Q: What are the target and the starting nanobody?

A: The target is an anti-sigma factor antagonist from Streptomyces, possibly just one domain of it.

Target: MTPIHDADRPARRLRAEQRTAAGIRVVSLHGEIDHNAKDLLRKALGPYDARPAHIVADLGGVTFLDSSGISVFIAAHQQIADAGGWLRIAAPQEAVREVLRLVTVDSVIACYPTLEQALSG

Starting nanobody: EVQLQASGGGLVQAGGSLRLSCAASGSGFVVIFMAWYRQSPGKERELVAKSMGRKRIYADSVKGRFTISNDAAKNTVDLQMNSLKPEDTAVYYCNAVTFPEDSPDVKREDVWGQGTQVTVSS

Predicted structure:
Amino acid sequence: MTPIHDADRPARRLRAEQRTAAGIRVVSLHGEIDHNAKDLLRKALGPYDARPAHIVADLGGVTFLDSSGISVFIAAHQQIADAGGWLRIAAPQEAVREVLRLVTVDSVIACYPTLEQALSG
Amino acid sequence: EVQLQASGGGLVQAGGSLRLSCAASGSGFVVIFMAWYRQSPGKERELVAKSMGRKRIYADSVKGRFTISNDAAKNTVDLQMNSLKPEDTAVYYCNAVTFPEDSPDVKREDVWGQGTQVTVSS
């Protein structure tokens, strides 16, 4: 019997939790960020048009990131910055950090090794 | 498919100014950053300026004279060139670093414009 592909299991589906710490919205993400995660990720990082948003995307629980997810982060970064806010990435695991570095996103969106550093700026 | 359209080149006297503009158009891509390069006859293409989010990087030979700016919503980058010198004479190329918007593969691509001639006379 062939095992079920890991990509078909619900446990890899992206989950997002939000909280506010000192005026900063912390979006804690868990699972895989792929094409299927785009709408949830976009919703978790938004809205950005009502007032300046200070957002930390905590990637500590993220195990996979592809171009679909990167495109959402880039668009969110641009829209948040246009509204006078900022978006920071915190605690990417090694594989995800390497993807961000490969496409040079870590030079465009501020990336921090820990959530505490991202909050301190 | 991504295409870059550049404009603003021409002939100018030393000490003068020119503004180059470049726009990325097409669908299915995300622009990560944009840059200007130049190439003089007999020389290799060299970086002039790069706009990466809030970070701006300039070649030493143009610092203080050239200013790069971008409009991320329009996928455009401009290069304001002041205090032009004859050694700035070159073909100027717009560059965009992109990746496919909806792909399981994460692969960076460099896209280049056709070039625009800038000639600075003595």
């Amino acid at each position: 019997m062939t095992p079920i592909h890991d990509a078909d299991r619900p446990a890899r589906r992206l989950r997002a939790e939000q909280r506010t710490a000192a005026g900063i919205r912390v979006v804690s993400l868990h699972g895989e960020i792929d094409h299927n995660a785009k709408d949830l990720l976009r919703k978790a990082l938004g809205p950005y048009d009502a007032r300046p948003a200070h957002i930390v995307a905590d990637l500590g629980g993220v195990t996979f990131l592809d171009s679909s997810g990167i495109s959402v982060f880039i668009a969110a970064h641009q829209q948040i910055a246009d509204a006078g806010g900022w978006l920071r990435i915190a605690a990417p695991q090694e594989a995800v950090r390497e993807v961000l570095r490969l496409v040079t996103v870590d030079s465009v969106i501020a990336c921090y090794p820990t959530l505490e550093q991202a909050l301190s700026g | 498919e991504v295409q870059l359209q550049a404009s603003g080149g021409g002939l100018v006297q030393a000490g003068g100014s020119l503004r180059l503009s470049c726009a990325a158009s097409g669908s299915g891509f995300v622009v990560i950053f944009m840059a200007w390069y130049r190439q003089s006859p007999g020389k290799e293409r060299e970086l002039v300026a790069k706009s990466m989010g809030r970070k701006r990087i300039y070649a030493d030979s143009v610092k203080g004279r050239f200013t790069i700016s971008n409009d991320a919503a329009k996928n455009t980058v401009d290069l304001q060139m002041n205090s032009l010198k004859p050694e700035d004479t070159a073909v100027y190329y717009c560059n965009a670093v992109t990746f496919p918007e909806d792909s399981p593969d994460v692969k960076r691509e460099d896209v280049w414009g056709q070039g625009t001639q800038v000639t600075v006379s003595s």

Numbering is sequential along each chain, with no antibody scheme. All structures and binding effects here are computed, not measured.

Q: Where is the site?

A: It is mostly helical, with hydrophobic target residues I70, I74, V99, V103 and V105 alongside polar H35, K38, S67, S68 and S107. Loops contribute L65, D66 and T104. The starting nanobody, our initial running best, cannot be placed on the target reliably.

Q: What does M52L do in CDR2?

A: Predicted affinity is about unchanged. The branched leucine only grazes target S107 and V108, and the start stays the running best.

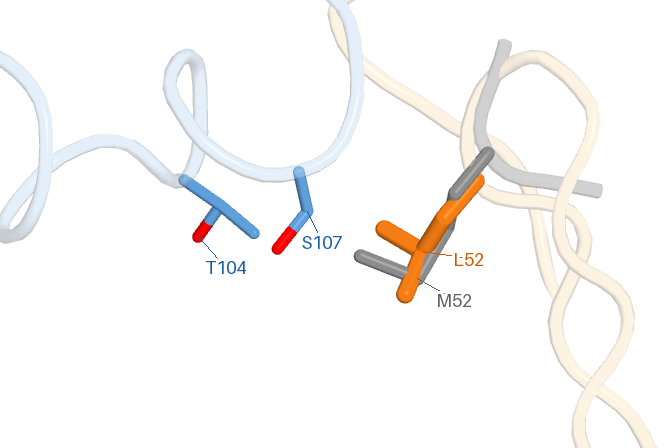
M52L near target T104 and S107, with the old side chain gray, the new one orange and target residues blue. Only one of the repeated predictions is pictured each time, with dashes for its possible hydrogen bonds; only those that persist from model to model count as bonds in the text.

Q: And P104Y/V106L in CDR3?

A: This variant is expected to reduce affinity and is dropped. Losing proline may loosen the loop, but the binding mode remains too uncertain to supply an explanation.

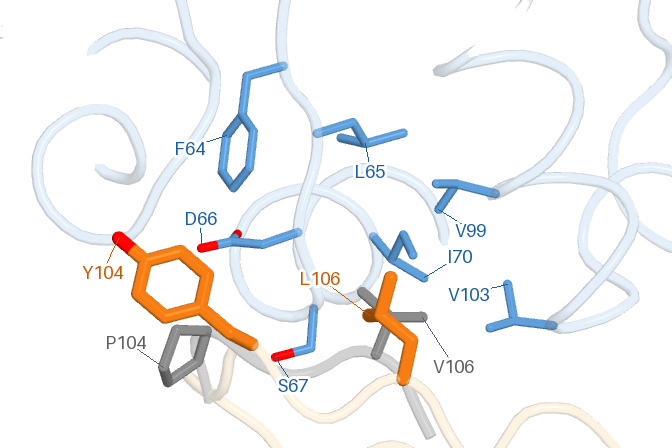
P104Y/V106L with target residues including D66, I70, V99 and V103.

Q: What about D102E/V106H, also in CDR3?

A: The predicted effect is negative. One swap lengthens an acid and the other makes a hydrophobic position polar. Neither residue has dependable contacts, and neither is kept.

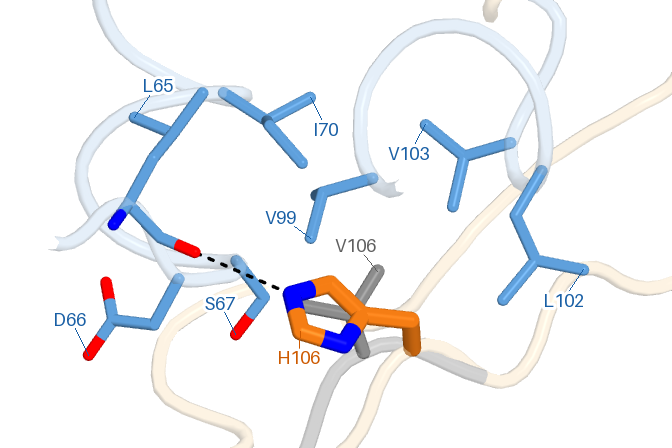
V106H with target residues including D66, I70, V99 and V103.

Q: How does R54N/V106F fare?

A: Little change in affinity is expected. CDR2 loses a positive charge and CDR3 gains an aromatic ring, yet the placement is still unresolved, so the start stands.

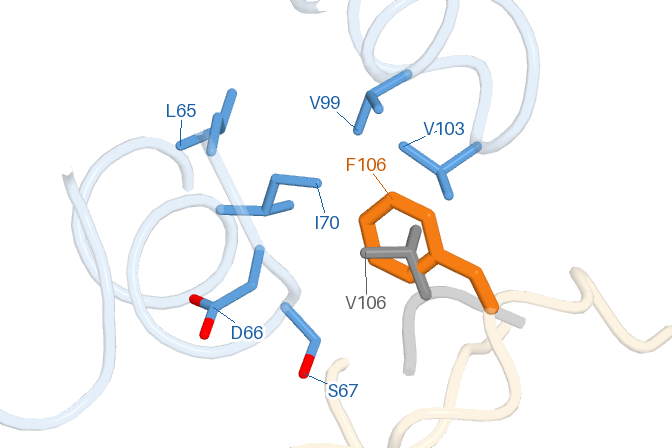
V106F with target residues including L65, I70, V99 and V103.

Q: And R54Y/D102N?

A: The predicted effect is roughly neutral. Removing a charge from each of CDR2 and CDR3 leaves the orientation undetermined, which says little about either position. The variant is set aside.

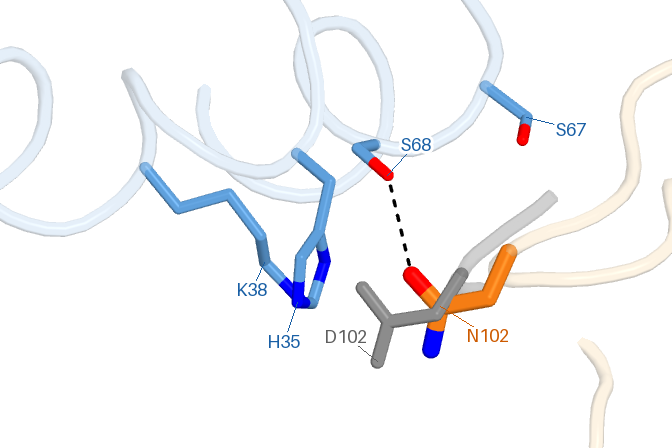
D102N with target H35, K38, S67 and S68.

Q: What happens with V31M/F99L?

A: It is expected to enhance affinity greatly and becomes the running best. A well-defined complex emerges, with L99 in CDR3 nestled against target I70 and V103, while M31 in CDR1 only brushes target I74. Leucine may fit that hydrophobic patch better than a rigid ring, though the swaps are not tested separately.

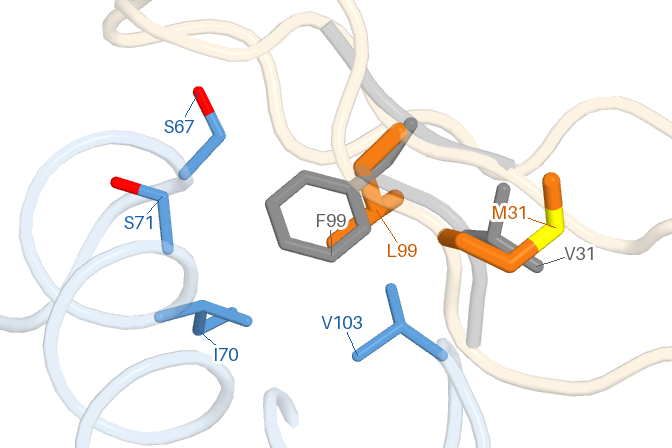
V31M/F99L with target S67, I70, S71 and V103.

Q: From there, what does L99G/P100R do?

A: The predicted effect is strongly negative, and the variant is discarded. The complex loses its definition. Glycine removes the side chain that covers target I70 and V103, and arginine replaces a proline whose backbone hydrogen-bonds to target S67. Both swaps could also make CDR3 floppier.

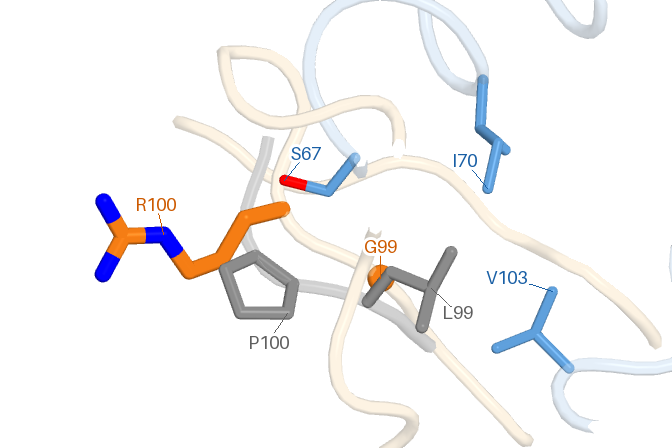
L99G/P100R laid onto the earlier design's pose, with target S67, I70 and V103.

Q: What about E101D/D102G?

A: Affinity is expected to fall, so neither swap stays. Binder D102 rests against target H35, hydrogen-bonds to it and S68, and forms a salt bridge with K38; glycine merely skims target S67 and S68. Binder D101 picks up a bridge to K38, where E101 has only light contacts, but that apparently cannot replace the whole network.

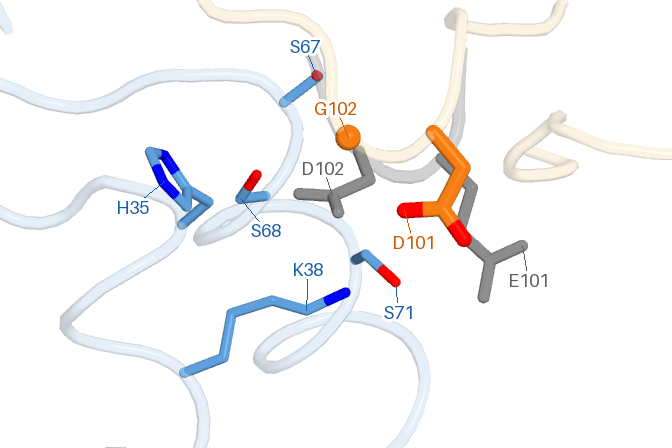
E101D/D102G with target H35, K38, S67, S68 and S71.

Q: And V106A alone?

A: It is expected to reduce affinity, so valine stays. Binder V106 sits snugly against target D66, V99 and V103, whereas alanine makes only glancing contact with target S67, I70, V99 and V103. Losing two methyl groups probably leaves this largely hydrophobic spot underfilled.

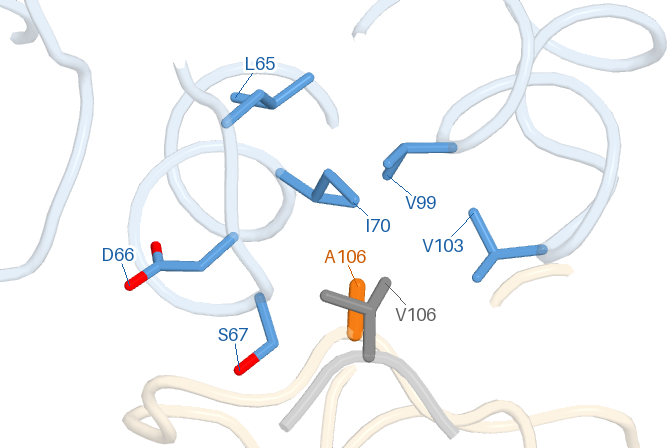
V106A with target residues including D66, I70, V99 and V103.

Q: What does D105Y do in CDR3?

A: The predicted effect is positive, making this the running best. The aspartate has no lasting contact with the target. Binder Y105 gains a backbone hydrogen bond to target S67, while binder S103 loses one. That exchange does not clearly explain the gain; a shift in loop shape or the lost charge might.

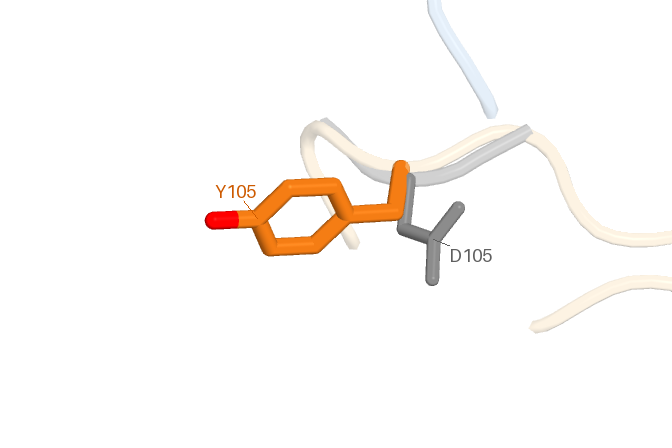
D105Y, with no target residue close enough to be drawn.

Q: How about M52Y/D102Q?

A: A large drop in affinity is predicted, and the variant is rejected. It has no clear binding mode. Tyrosine may be too bulky where methionine lies against target S107. Glutamine, longer and neutral, cannot make aspartate's salt bridge to target K38 and may misalign the hydrogen bonds to H35 and S68. Either swap could be responsible.

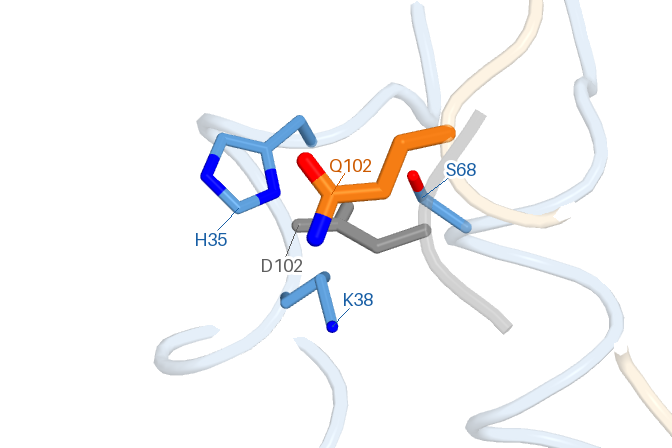
D102Q with target H35, K38 and S68.

Q: And F33P/R108G?

A: This pair is expected to reduce affinity sharply and is not kept. In the running best, F33 in CDR1 leans on target T104, while R108 in CDR3 hydrogen-bonds to T104 and lies against target V103. Both large side chains disappear, proline may distort CDR1, and the docking becomes uncertain.

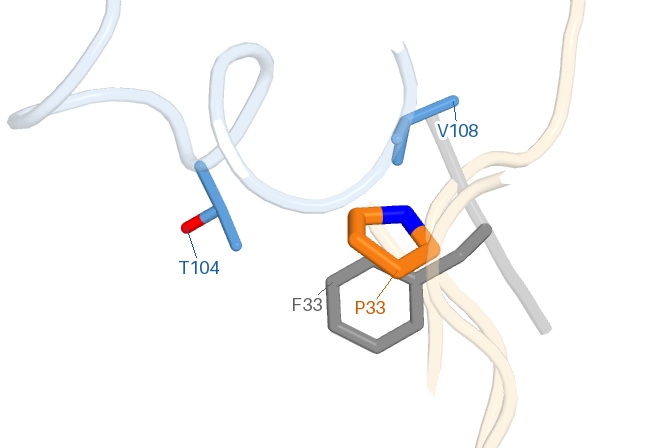
F33P laid onto the earlier design's pose, with target T104 and V108.

Q: What about R54Q/R108M?

A: The predicted effect is strongly negative, with no reliable placement, so both arginines stay. Binder R54 donates a hydrogen bond to the backbone of target G85, which the shorter glutamine may not reach. Methionine keeps a long nonpolar chain at 108 but cannot reproduce arginine's bond to target T104. The two losses cannot be separated.

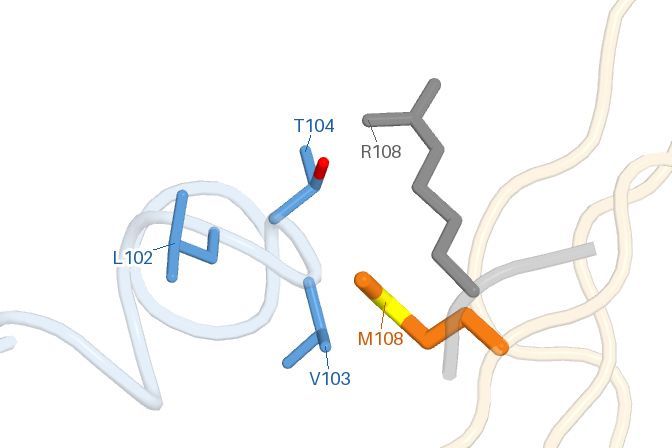
R108M laid onto the earlier design's pose, with target L102, V103 and T104.

Q: How does L99N/R108T come out?

A: Affinity is expected to drop steeply, leaving the running best unchanged. The modelled complex is ill-defined. Asparagine is about leucine's size but polar, probably a poor partner for target I70 and V103, and threonine may be too short to span target V103 and T104 as arginine does.

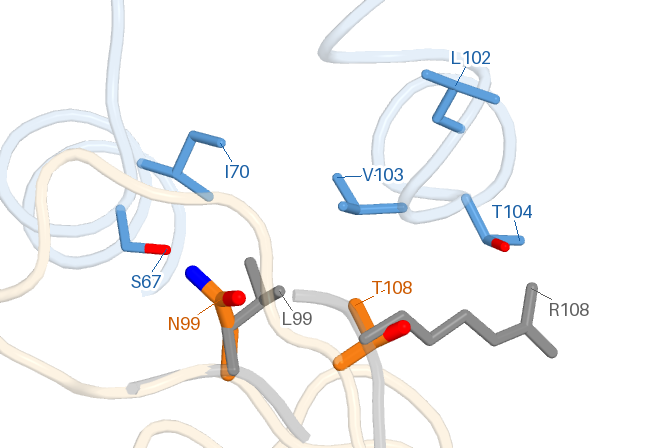
L99N/R108T laid onto the earlier design's pose, with target S67, I70, L102, V103 and T104.

Q: And K107Y in CDR3?

A: No appreciable change in affinity is predicted, and lysine stays. Both residues graze target S67, and tyrosine also brushes target V103. Binder I32 shifts from target I74 to V103, binder L99 shifts from target V103 to S67, and binder V106 loses its hold on V103. The rearrangement seems to bring no net benefit.

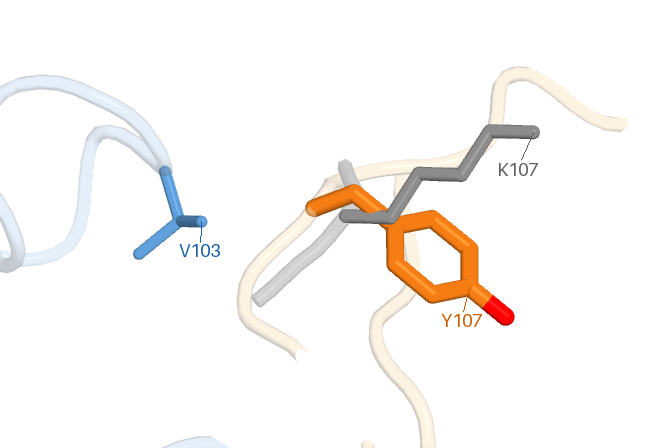
K107Y beside target V103.

Q: What does M31V/M52L do?

A: It is expected to enhance affinity, and both swaps are kept. The restored V31 brushes target I74 as methionine does, L52 takes over the contact with target S107, and binder V30 loses its packing against I74. These contacts do not explain the gain. M52L alone is about neutral in the starting design, so either its effect depends on context or the reversion contributes.

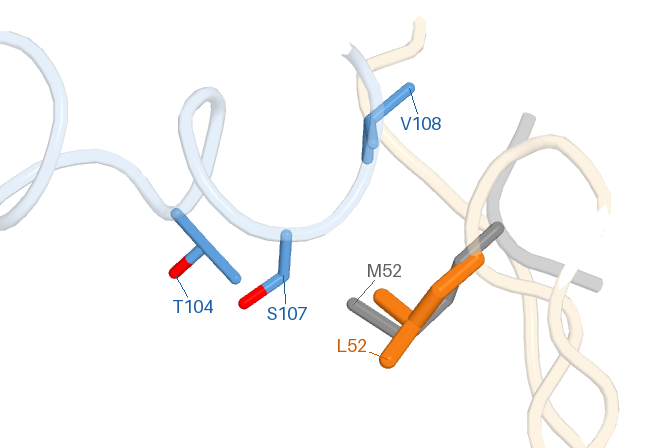
M52L with target T104, S107 and V108.

Q: Which design is best overall?

A: That last variant, which differs from the start by M52L/F99L/D105Y. It has far better predicted affinity and a confidently modelled interface. Since position 31 is back to valine, F99L looks the likelier source of the earlier large gain.

Final nanobody: EVQLQASGGGLVQAGGSLRLSCAASGSGFVVIFMAWYRQSPGKERELVAKSLGRKRIYADSVKGRFTISNDAAKNTVDLQMNSLKPEDTAVYYCNAVTLPEDSPYVKREDVWGQGTQVTVSS

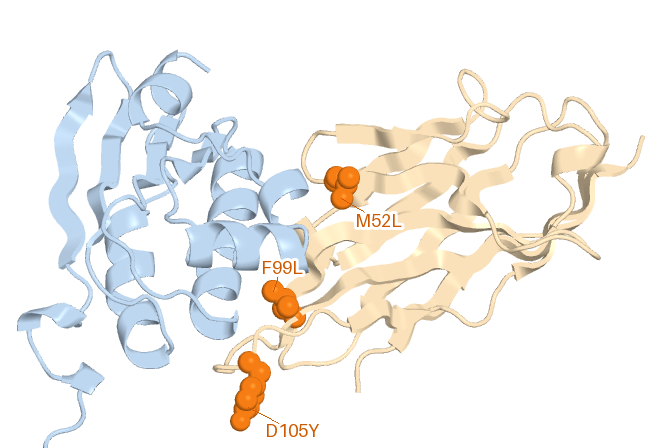
The final complex, with the target pale blue, the binder pale orange and side chains that differ from the start as orange spheres.

Q: What does this target want from a binder?

A: The predictions favor a CDR3 that combines hydrophobic fit with polar anchors. Binder L99 covers target I70 and V103, and binder V106 fills the space by target D66, I70 and V99, so both seem to need medium-sized aliphatic side chains.

On the polar side, the short acid D102 engages target H35, K38 and S68, supported by backbone hydrogen bonds from binder residues 100, 101 and 103. Binder R108 offers both length and a hydrogen-bond donor to target V103 and T104.

Around this core, binder V30, I32, F33 and L52 meet target S71, V105, T104 and S107 respectively, and framework A72 meets target Q78. Tyrosine is favored over aspartate at binder position 105, despite having no steady target contact in the final model.

The predictions argue against shrinking V106. They also disfavor glycine or asparagine at 99, removing the acid at 102 and replacing R108, though that evidence comes from paired swaps.